# Fitting a nanobody to a charged helical surface

A helical surface that mixes charged and hydrophobic side chains poses a double problem. A binder gains from covering the greasy groups, but in doing so it strips water from their charged neighbours, which then need new partners. Our example is a DUF3263 domain-containing protein from Corynebacterium, paired with a 126-residue nanobody. All structures and binding outcomes here are computed predictions, not measurements.

Target sequence: MPIHYLDLLAFEEKAPRSLGAKEEAIRELGLTPVRYYQMLNVAIDDPTVIAEYPLLTARLRRRRDTR

Starting nanobody: EVQLVESGGGVVQPGGSLRLSCAASGFSVRYNRMYWYRQAAGIERELIASIYISGSTAYVDSVKGRFTISRDNSENTMYLQMNSLRAEDTGLYYCAKDGFADLPDGLGLEPYPAVWGQGTLVTVSS

Predicted complex (target, then binder):
């Protein structure tokens, strides 16, 4: 399991709620927001990530699938 | 500008303690994986402790049980508490901030230390 996936989920869980503040925090990681969400979409399907963050990954998959 | 500044190094007797600080600016320690490295003379820089975004920590075997990495989000500072110091702990101690890099195939991200401090010297001698 890529270890950085767990960091992405930890970030998503802790991130500021406002879009502007969240995107600024994403850039502090060293990522563009587009790249962040690309990688987050991959991470939420990873079985180990799902096991560690079952509720958060389920919520994120629902948002992805209804958009 | 992203900067890291270490402090707290000094001369200490074997069995003694020191607390190192890594003051961060230009980013939040809360949202970033961070590291402590050390370098003894004539040796490659060695990763010794990590603190992940989740707050989980990891250590190399040689420091487990003696060193504790932590962070204070309100002070935007990471710490290394060093107890039961030994002569082999002598060296220059650096903090570092991770930065994600793309994997060669573009399918994932690879952590790497992107920003380093200047180092703080720890000398353990009788």
């Amino acid at each position: 399991m890529p270890i950085h996936y767990l960091d992405l989920l930890a970030f998503e869980e802790k991130a500021p709620r406002s879009l502007g503040a969240k995107e600024e925090a994403i850039r502090e990681l060293g990522l563009t927001p587009v790249r962040y969400y690309q990688m987050l979409n991959v991470a939420i399907d990873d079985p180990t990530v799902i096991a560690e963050y079952p509720l958060l990954t389920a919520r994120l998959r629902r948002r992805r699938d209804t958009r | 500008e992203v900067q890291l500044v270490e402090s707290g190094g000094g001369v200490v007797q074997p069995g003694g303690s020191l607390r190192l600080s890594c003051a961060a600016s230009g980013f939040s320690v809360r949202y970033n994986r961070m590291y402590w490295y050390r370098q003894a003379a004539g040796i490659e820089r060695e990763l010794i402790a990590s603190i992940y975004i989740s707050g989980s920590t990891a250590y190399v075997d040689s420091v487990k049980g003696r060193f504790t990495i932590s962070r204070d989000n309100s002070e935007n500072t990471m710490y290394l508490q060093m107890n039961s110091l030994r002569a082999e702990d002598t060296g220059l101690y650096y903090c570092a901030k991770d930065g994600f890099a793309d994997l060669p195939d573009g399918l994932g991200l690879e952590p790497y230390p992107a920003v380093w401090g200047q180092g703080t010297l720890v000398t353990v001698s009788s």

Numbering runs sequentially along each chain, not by an antibody scheme. Each round mutates the template, meaning the best design so far, and is judged against it. Mutations always belong to the binder.

## CDR1 and its neighbouring loops

Round 1. Following R33N/I53V, the complex is predicted to be less stable. The mutations remove a positive charge from CDR1 and shorten a hydrophobic side chain in CDR2. Neither design can be placed reliably on the target, so contacts cannot explain the difference. The starting nanobody remains the template.

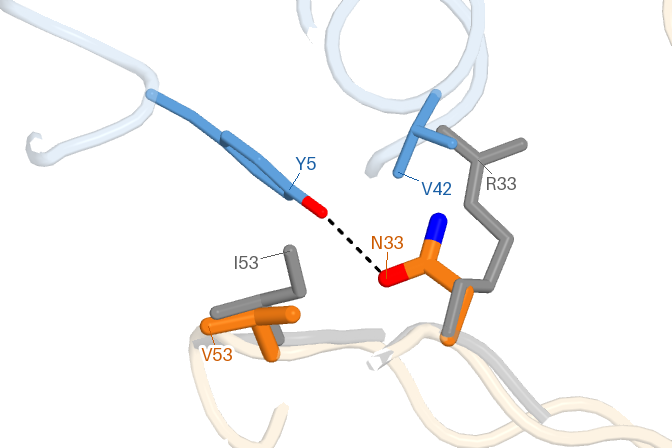
R33N/I53V near target Y5 and V42, with the old binder laid onto the new pose; old side chains are gray, new ones orange and target residues blue. Only one of the repeated predictions is pictured each time, with dashes for its possible hydrogen bonds; the text follows the consensus of the predictions, so the two can differ.

Round 2. The binder with S28R/P113V is a far stronger predicted hit and becomes the template. A well-defined pose now appears, in which R28 of CDR1 forms a salt bridge and a backbone hydrogen bond with target E28. V113, in CDR3, makes no consistent contact. The charge pair is a plausible explanation, but neither mutation is tested alone.

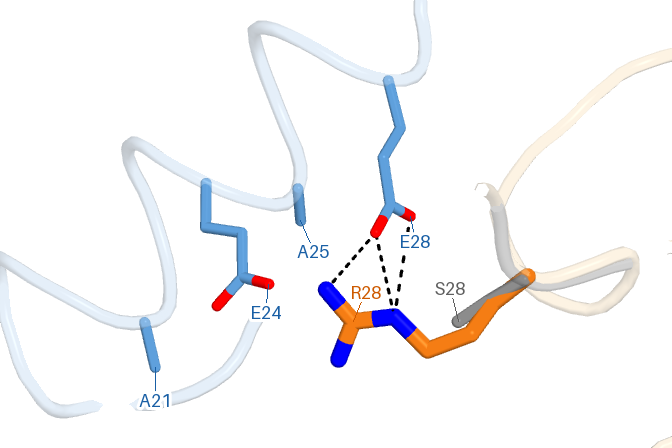
S28R beside target A21, E24, A25 and E28.

Round 3. R30E/G108L produces far looser modelled binding and is dropped. In the template, R30 of CDR1 grazes target K14, and G108 of CDR3 hydrogen-bonds through its backbone to target H4. The variant has no dependable pose. Leucine may forbid a loop shape that glycine allows, or the charge reversal may disfavour approach to the site's acidic residues.

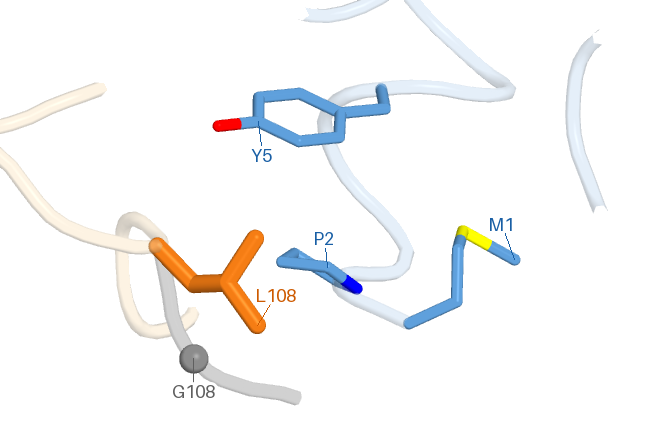
G108L near target M1, P2 and Y5, with the variant laid onto the template's pose.

Round 4. Next is K97A, whose predicted binding is far weaker than the template's. K97, at the base of CDR3, donates a hydrogen bond to the backbone of target E28. Alanine has neither the reach nor the donor group, which may explain why the binder no longer settles into a clear position. Lysine stays.

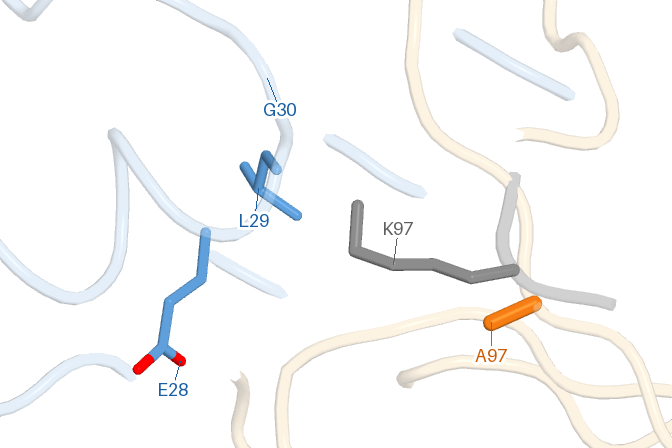
K97A beside target E28, L29 and G30.

Round 5. Consider Y31L/I53W, which sharply worsens predicted binding. In the template, binder Y31 lies against target F11, K14, P16 and A25. Binder I53 rests on target D7, A10 and F11 and makes a backbone hydrogen bond to that aspartate. Losing a flat ring at one position or gaining a bulky one at the other could spoil the fit. The pose becomes uncertain, and neither mutation is kept.

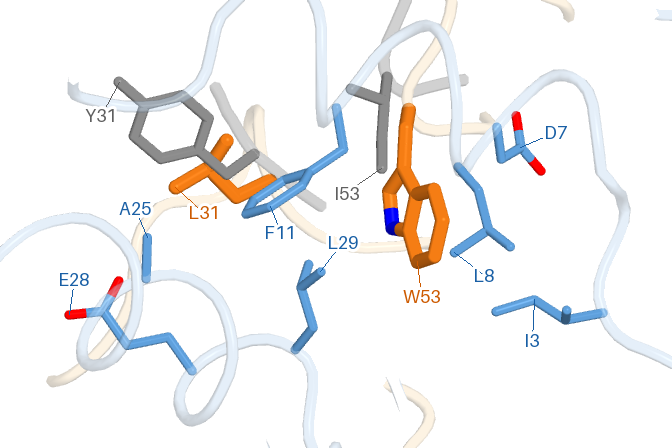
Y31L/I53W among target I3, D7, L8, F11, A25, E28 and L29.

## Along the CDR3 loop

Round 6. Under D102P, predicted binding is essentially unaffected, and the template stands. Binder D102 forms a salt bridge with target R35, which proline only brushes. Binder R33 also loses a hydrogen bond to the backbone of target I3. The salt bridge seems to be worth little overall, as is common when water competes for both charges.

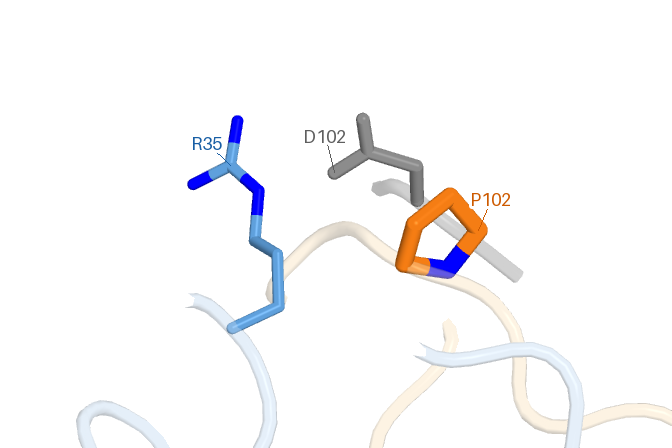
D102P beside target R35.

Round 7. Following D98V, the modelled complex is more stable, and this variant becomes the template. Binder D98 hydrogen-bonds to target H4, whereas valine has no lasting contact with the target.

The surrounding interface shifts. Binder F100 trades packing against target M39 for target D7 and gains a backbone-to-backbone hydrogen bond with target L29, while binder L109 meets target L31. Binder R33 gives up its hydrogen bonds to target H4 and the target I3 backbone. Valine probably acts indirectly, by changing how CDR3 sits.

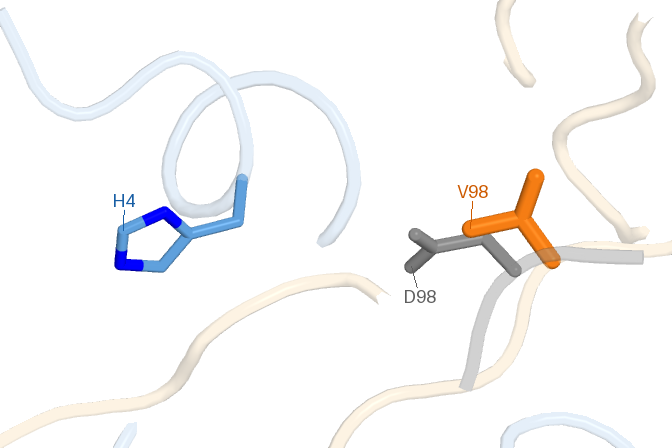
D98V beside target H4.

Round 8. L107K produces tighter predicted binding and is carried forward. Binder L107 only skims target Y5, R35 and M39, and lysine makes no persistent contact. Elsewhere, binder R33 regains its hydrogen bond to target H4, binder Y52 settles against target D7, and binder D102 against target R35. A largely exposed position may suit a charged side chain better than a greasy one.

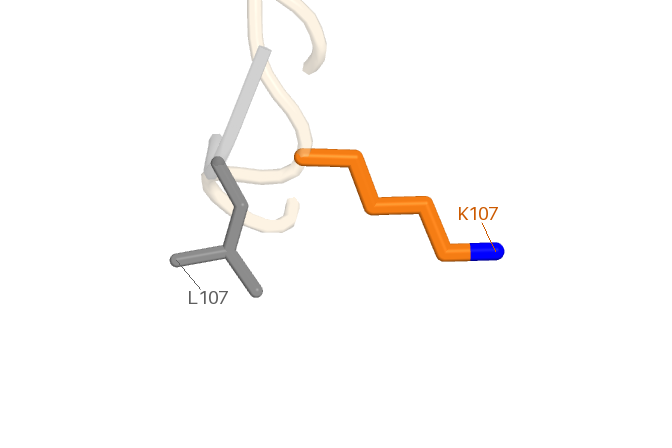
L107K, with no target residue close enough to be drawn.

## Around target D7 and R35

Round 9. The variant assessed here is Y52H, and its computed binding is far weaker. Y52 of CDR2 covers target I3 and D7, while the smaller histidine hardly reaches the aspartate. The hydrogen bonds from binder I53 to target D7 and from binder R33 to target H4 disappear, as does the packing of binder D102 against target R35.

Binder L109 gains packing and a backbone hydrogen bond with target H4, but these do not compensate. Tyrosine appears to support its neighbours' contacts, and it stays.

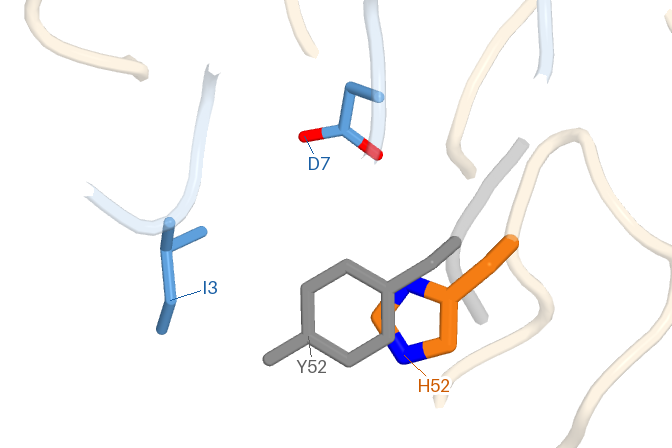
Y52H beside target I3 and D7.

Round 10. Consider D102P again, which now improves predicted binding and joins the template. The salt bridge to target R35 goes, but proline still lies against that arginine and also meets target L31. Binder N32 gains a hydrogen bond to target E28, binder K107 a backbone hydrogen bond to target Y5, and binder L109 packing against target H4.

The same mutation is neutral in round 6, before D98V and L107K. Proline's rigid ring may suit the loop only in this new context, so a mutation's value can depend on its template.

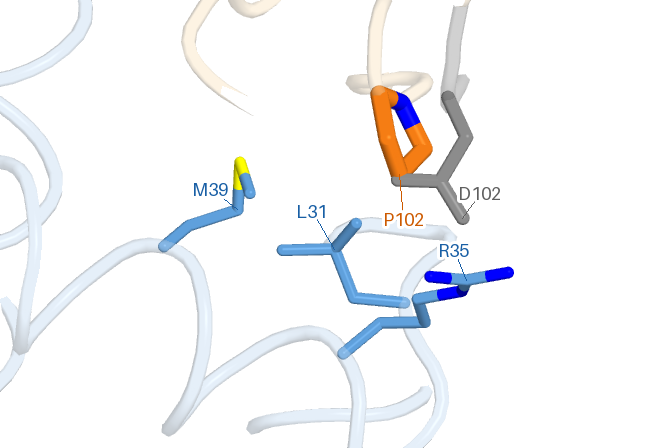
D102P beside target L31, R35 and M39.

Round 11. Under I53W alone, predicted binding is far worse, so isoleucine is retained. Binder I53 fits against target D7, A10 and F11, with its backbone bonded to the aspartate, whereas tryptophan leaves no reliable pose. The indole is probably too large for this spot. It could account for round 5 as well, although that does not show Y31L to be harmless.

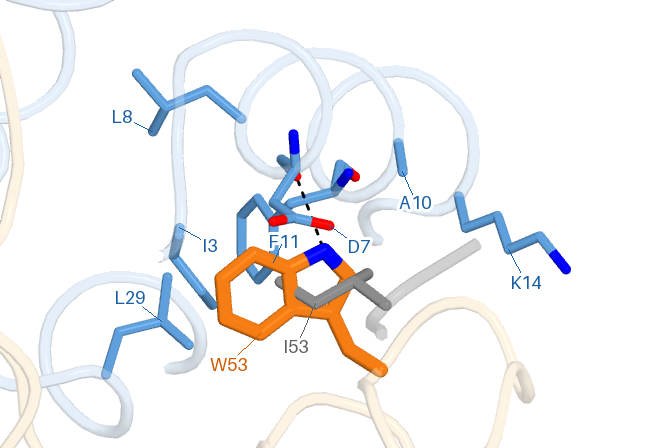
I53W among target I3, D7, L8, A10, F11, K14 and L29.

Round 12. Following K97Y/F100Q, the complex is expected to be far less stable, and the pair is discarded. Tyrosine replaces the amine that bonds to the backbone of target E28. Glutamine replaces the ring that covers target H4 and D7, at a residue whose backbone also pairs with target L29. No clear pose survives. Round 4 makes the lost lysine a suspect, but the share due to F100Q is unknown.

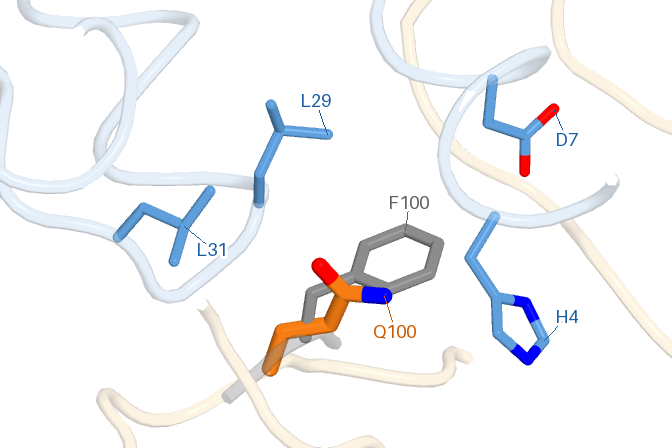
F100Q near target H4, D7, L29 and L31, with the variant laid onto the template's pose.

Round 13. The binder with R33A/F100L is a far weaker predicted hit and is set aside. Binder R33 offers a salt bridge to target D7 and a hydrogen bond to target H4, while alanine merely grazes the aspartate. Binder L100 keeps the packing against target H4 and the backbone bond to target L29, but loses target D7.

Binder N32 also loses its bond to target E28, while binder G108 gains a backbone bond to target Y5. Both mutations withdraw contact from target D7, a plausible cause that cannot be assigned to either alone.

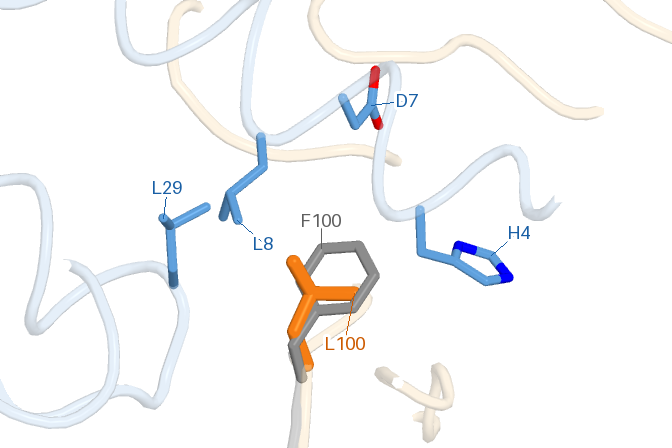
F100L beside target H4, D7, L8 and L29.

Round 14. I53Y produces far looser computed binding, and the template is unchanged. Isoleucine's fit against target D7, A10 and F11 again gives way to an uncertain pose. Tyrosine and tryptophan behave alike, which suggests that this patch of helix has room for a branched aliphatic side chain but not a large ring.

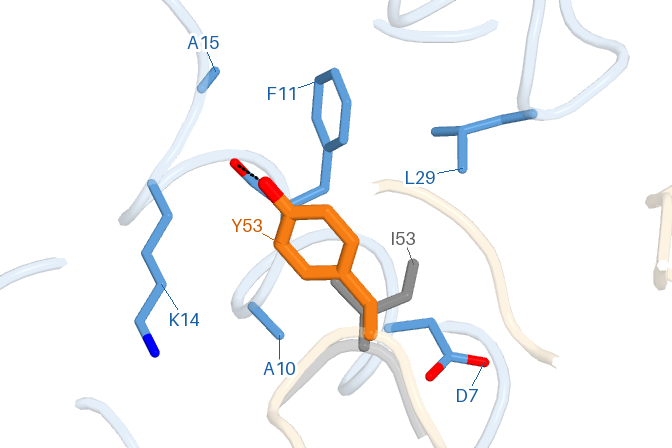
I53Y among target D7, A10, F11, K14, A15 and L29.

## The middle of CDR3

Round 15. Here the variant is L103N, and its predicted binding is on par with the template's. Neither leucine nor asparagine makes sustained contact with the target, which probably explains why the change in polarity matters so little. The template keeps leucine.

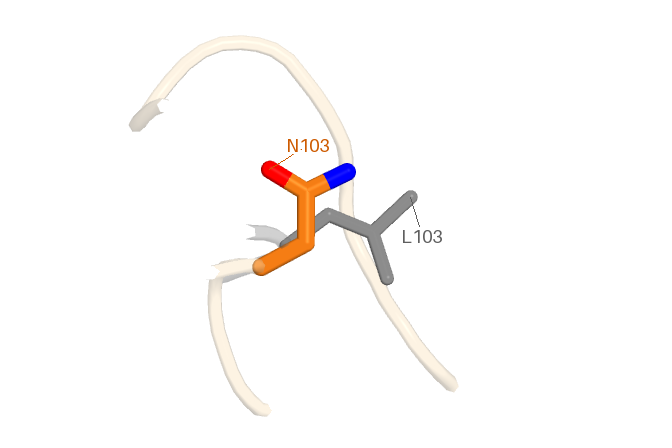
L103N, with no target residue near enough to be shown.

Round 16. Consider P102Y, which leaves predicted binding about the same. Proline touches target L31 and R35, whereas tyrosine touches target R35 and M39. Binder L109 picks up target L31, and binder K107 loses its backbone bond to target Y5. The gains and losses appear to balance, and proline stays.

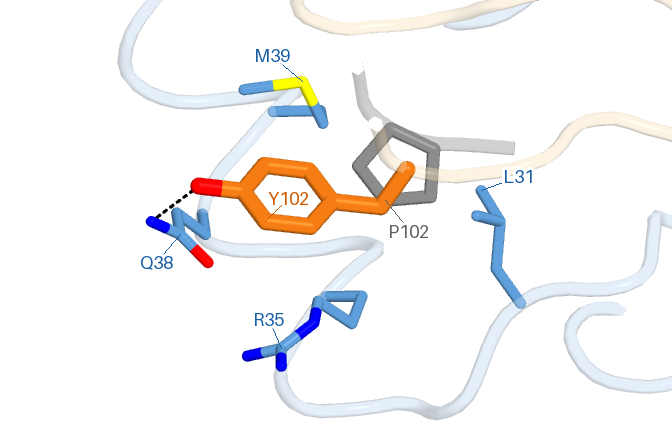
P102Y beside target L31, R35, Q38 and M39.

## The whole interface

The best design of the series carries S28R/D98V/D102P/L107K/P113V. It is predicted to bind far better than the starting nanobody, with a confidently modelled interface.

Its sequence: EVQLVESGGGVVQPGGSLRLSCAASGFRVRYNRMYWYRQAAGIERELIASIYISGSTAYVDSVKGRFTISRDNSENTMYLQMNSLRAEDTGLYYCAKVGFAPLPDGKGLEPYVAVWGQGTLVTVSS

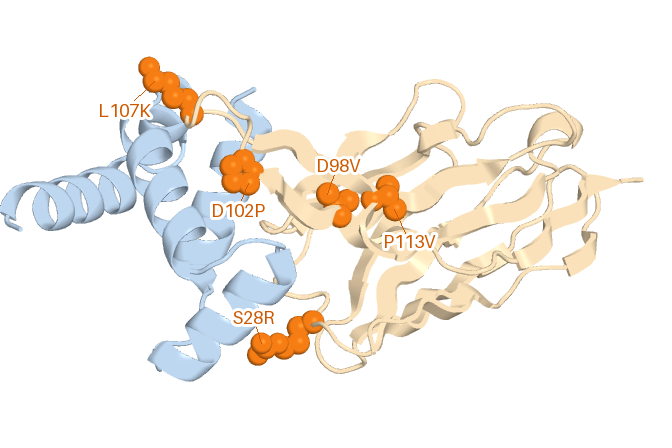
The whole complex, with the target in pale blue, the binder in pale orange and side chains that differ from the start as orange spheres.

The predictions favor a binder that gives partners to target D7 and E28. Binder R33 pairs with the aspartate and also bonds to target H4. The glutamate receives a salt bridge from binder R28, a hydrogen bond from binder N32 and, at its backbone, another from the long side chain of binder K97. Of these binder residues, only K97 is tested alone.

Around these polar contacts, the favored packing comes from tyrosine at binder position 52, over target I3 and D7, and isoleucine at 53, against target A10 and F11. Binder rings at 31 and 100 cover target F11 and H4 respectively, although their evidence comes from paired mutations. In CDR3, the predictions prefer valine at 98, lysine at 107 and, in that context, proline or tyrosine at 102 against target R35. Position 103 accepts a polar side chain as readily as leucine.

The changes to avoid, by these predictions, are large aromatics at binder position 53, histidine at 52, loss of the lysine at 97, and shrinking positions 33 and 100 together where they meet target D7.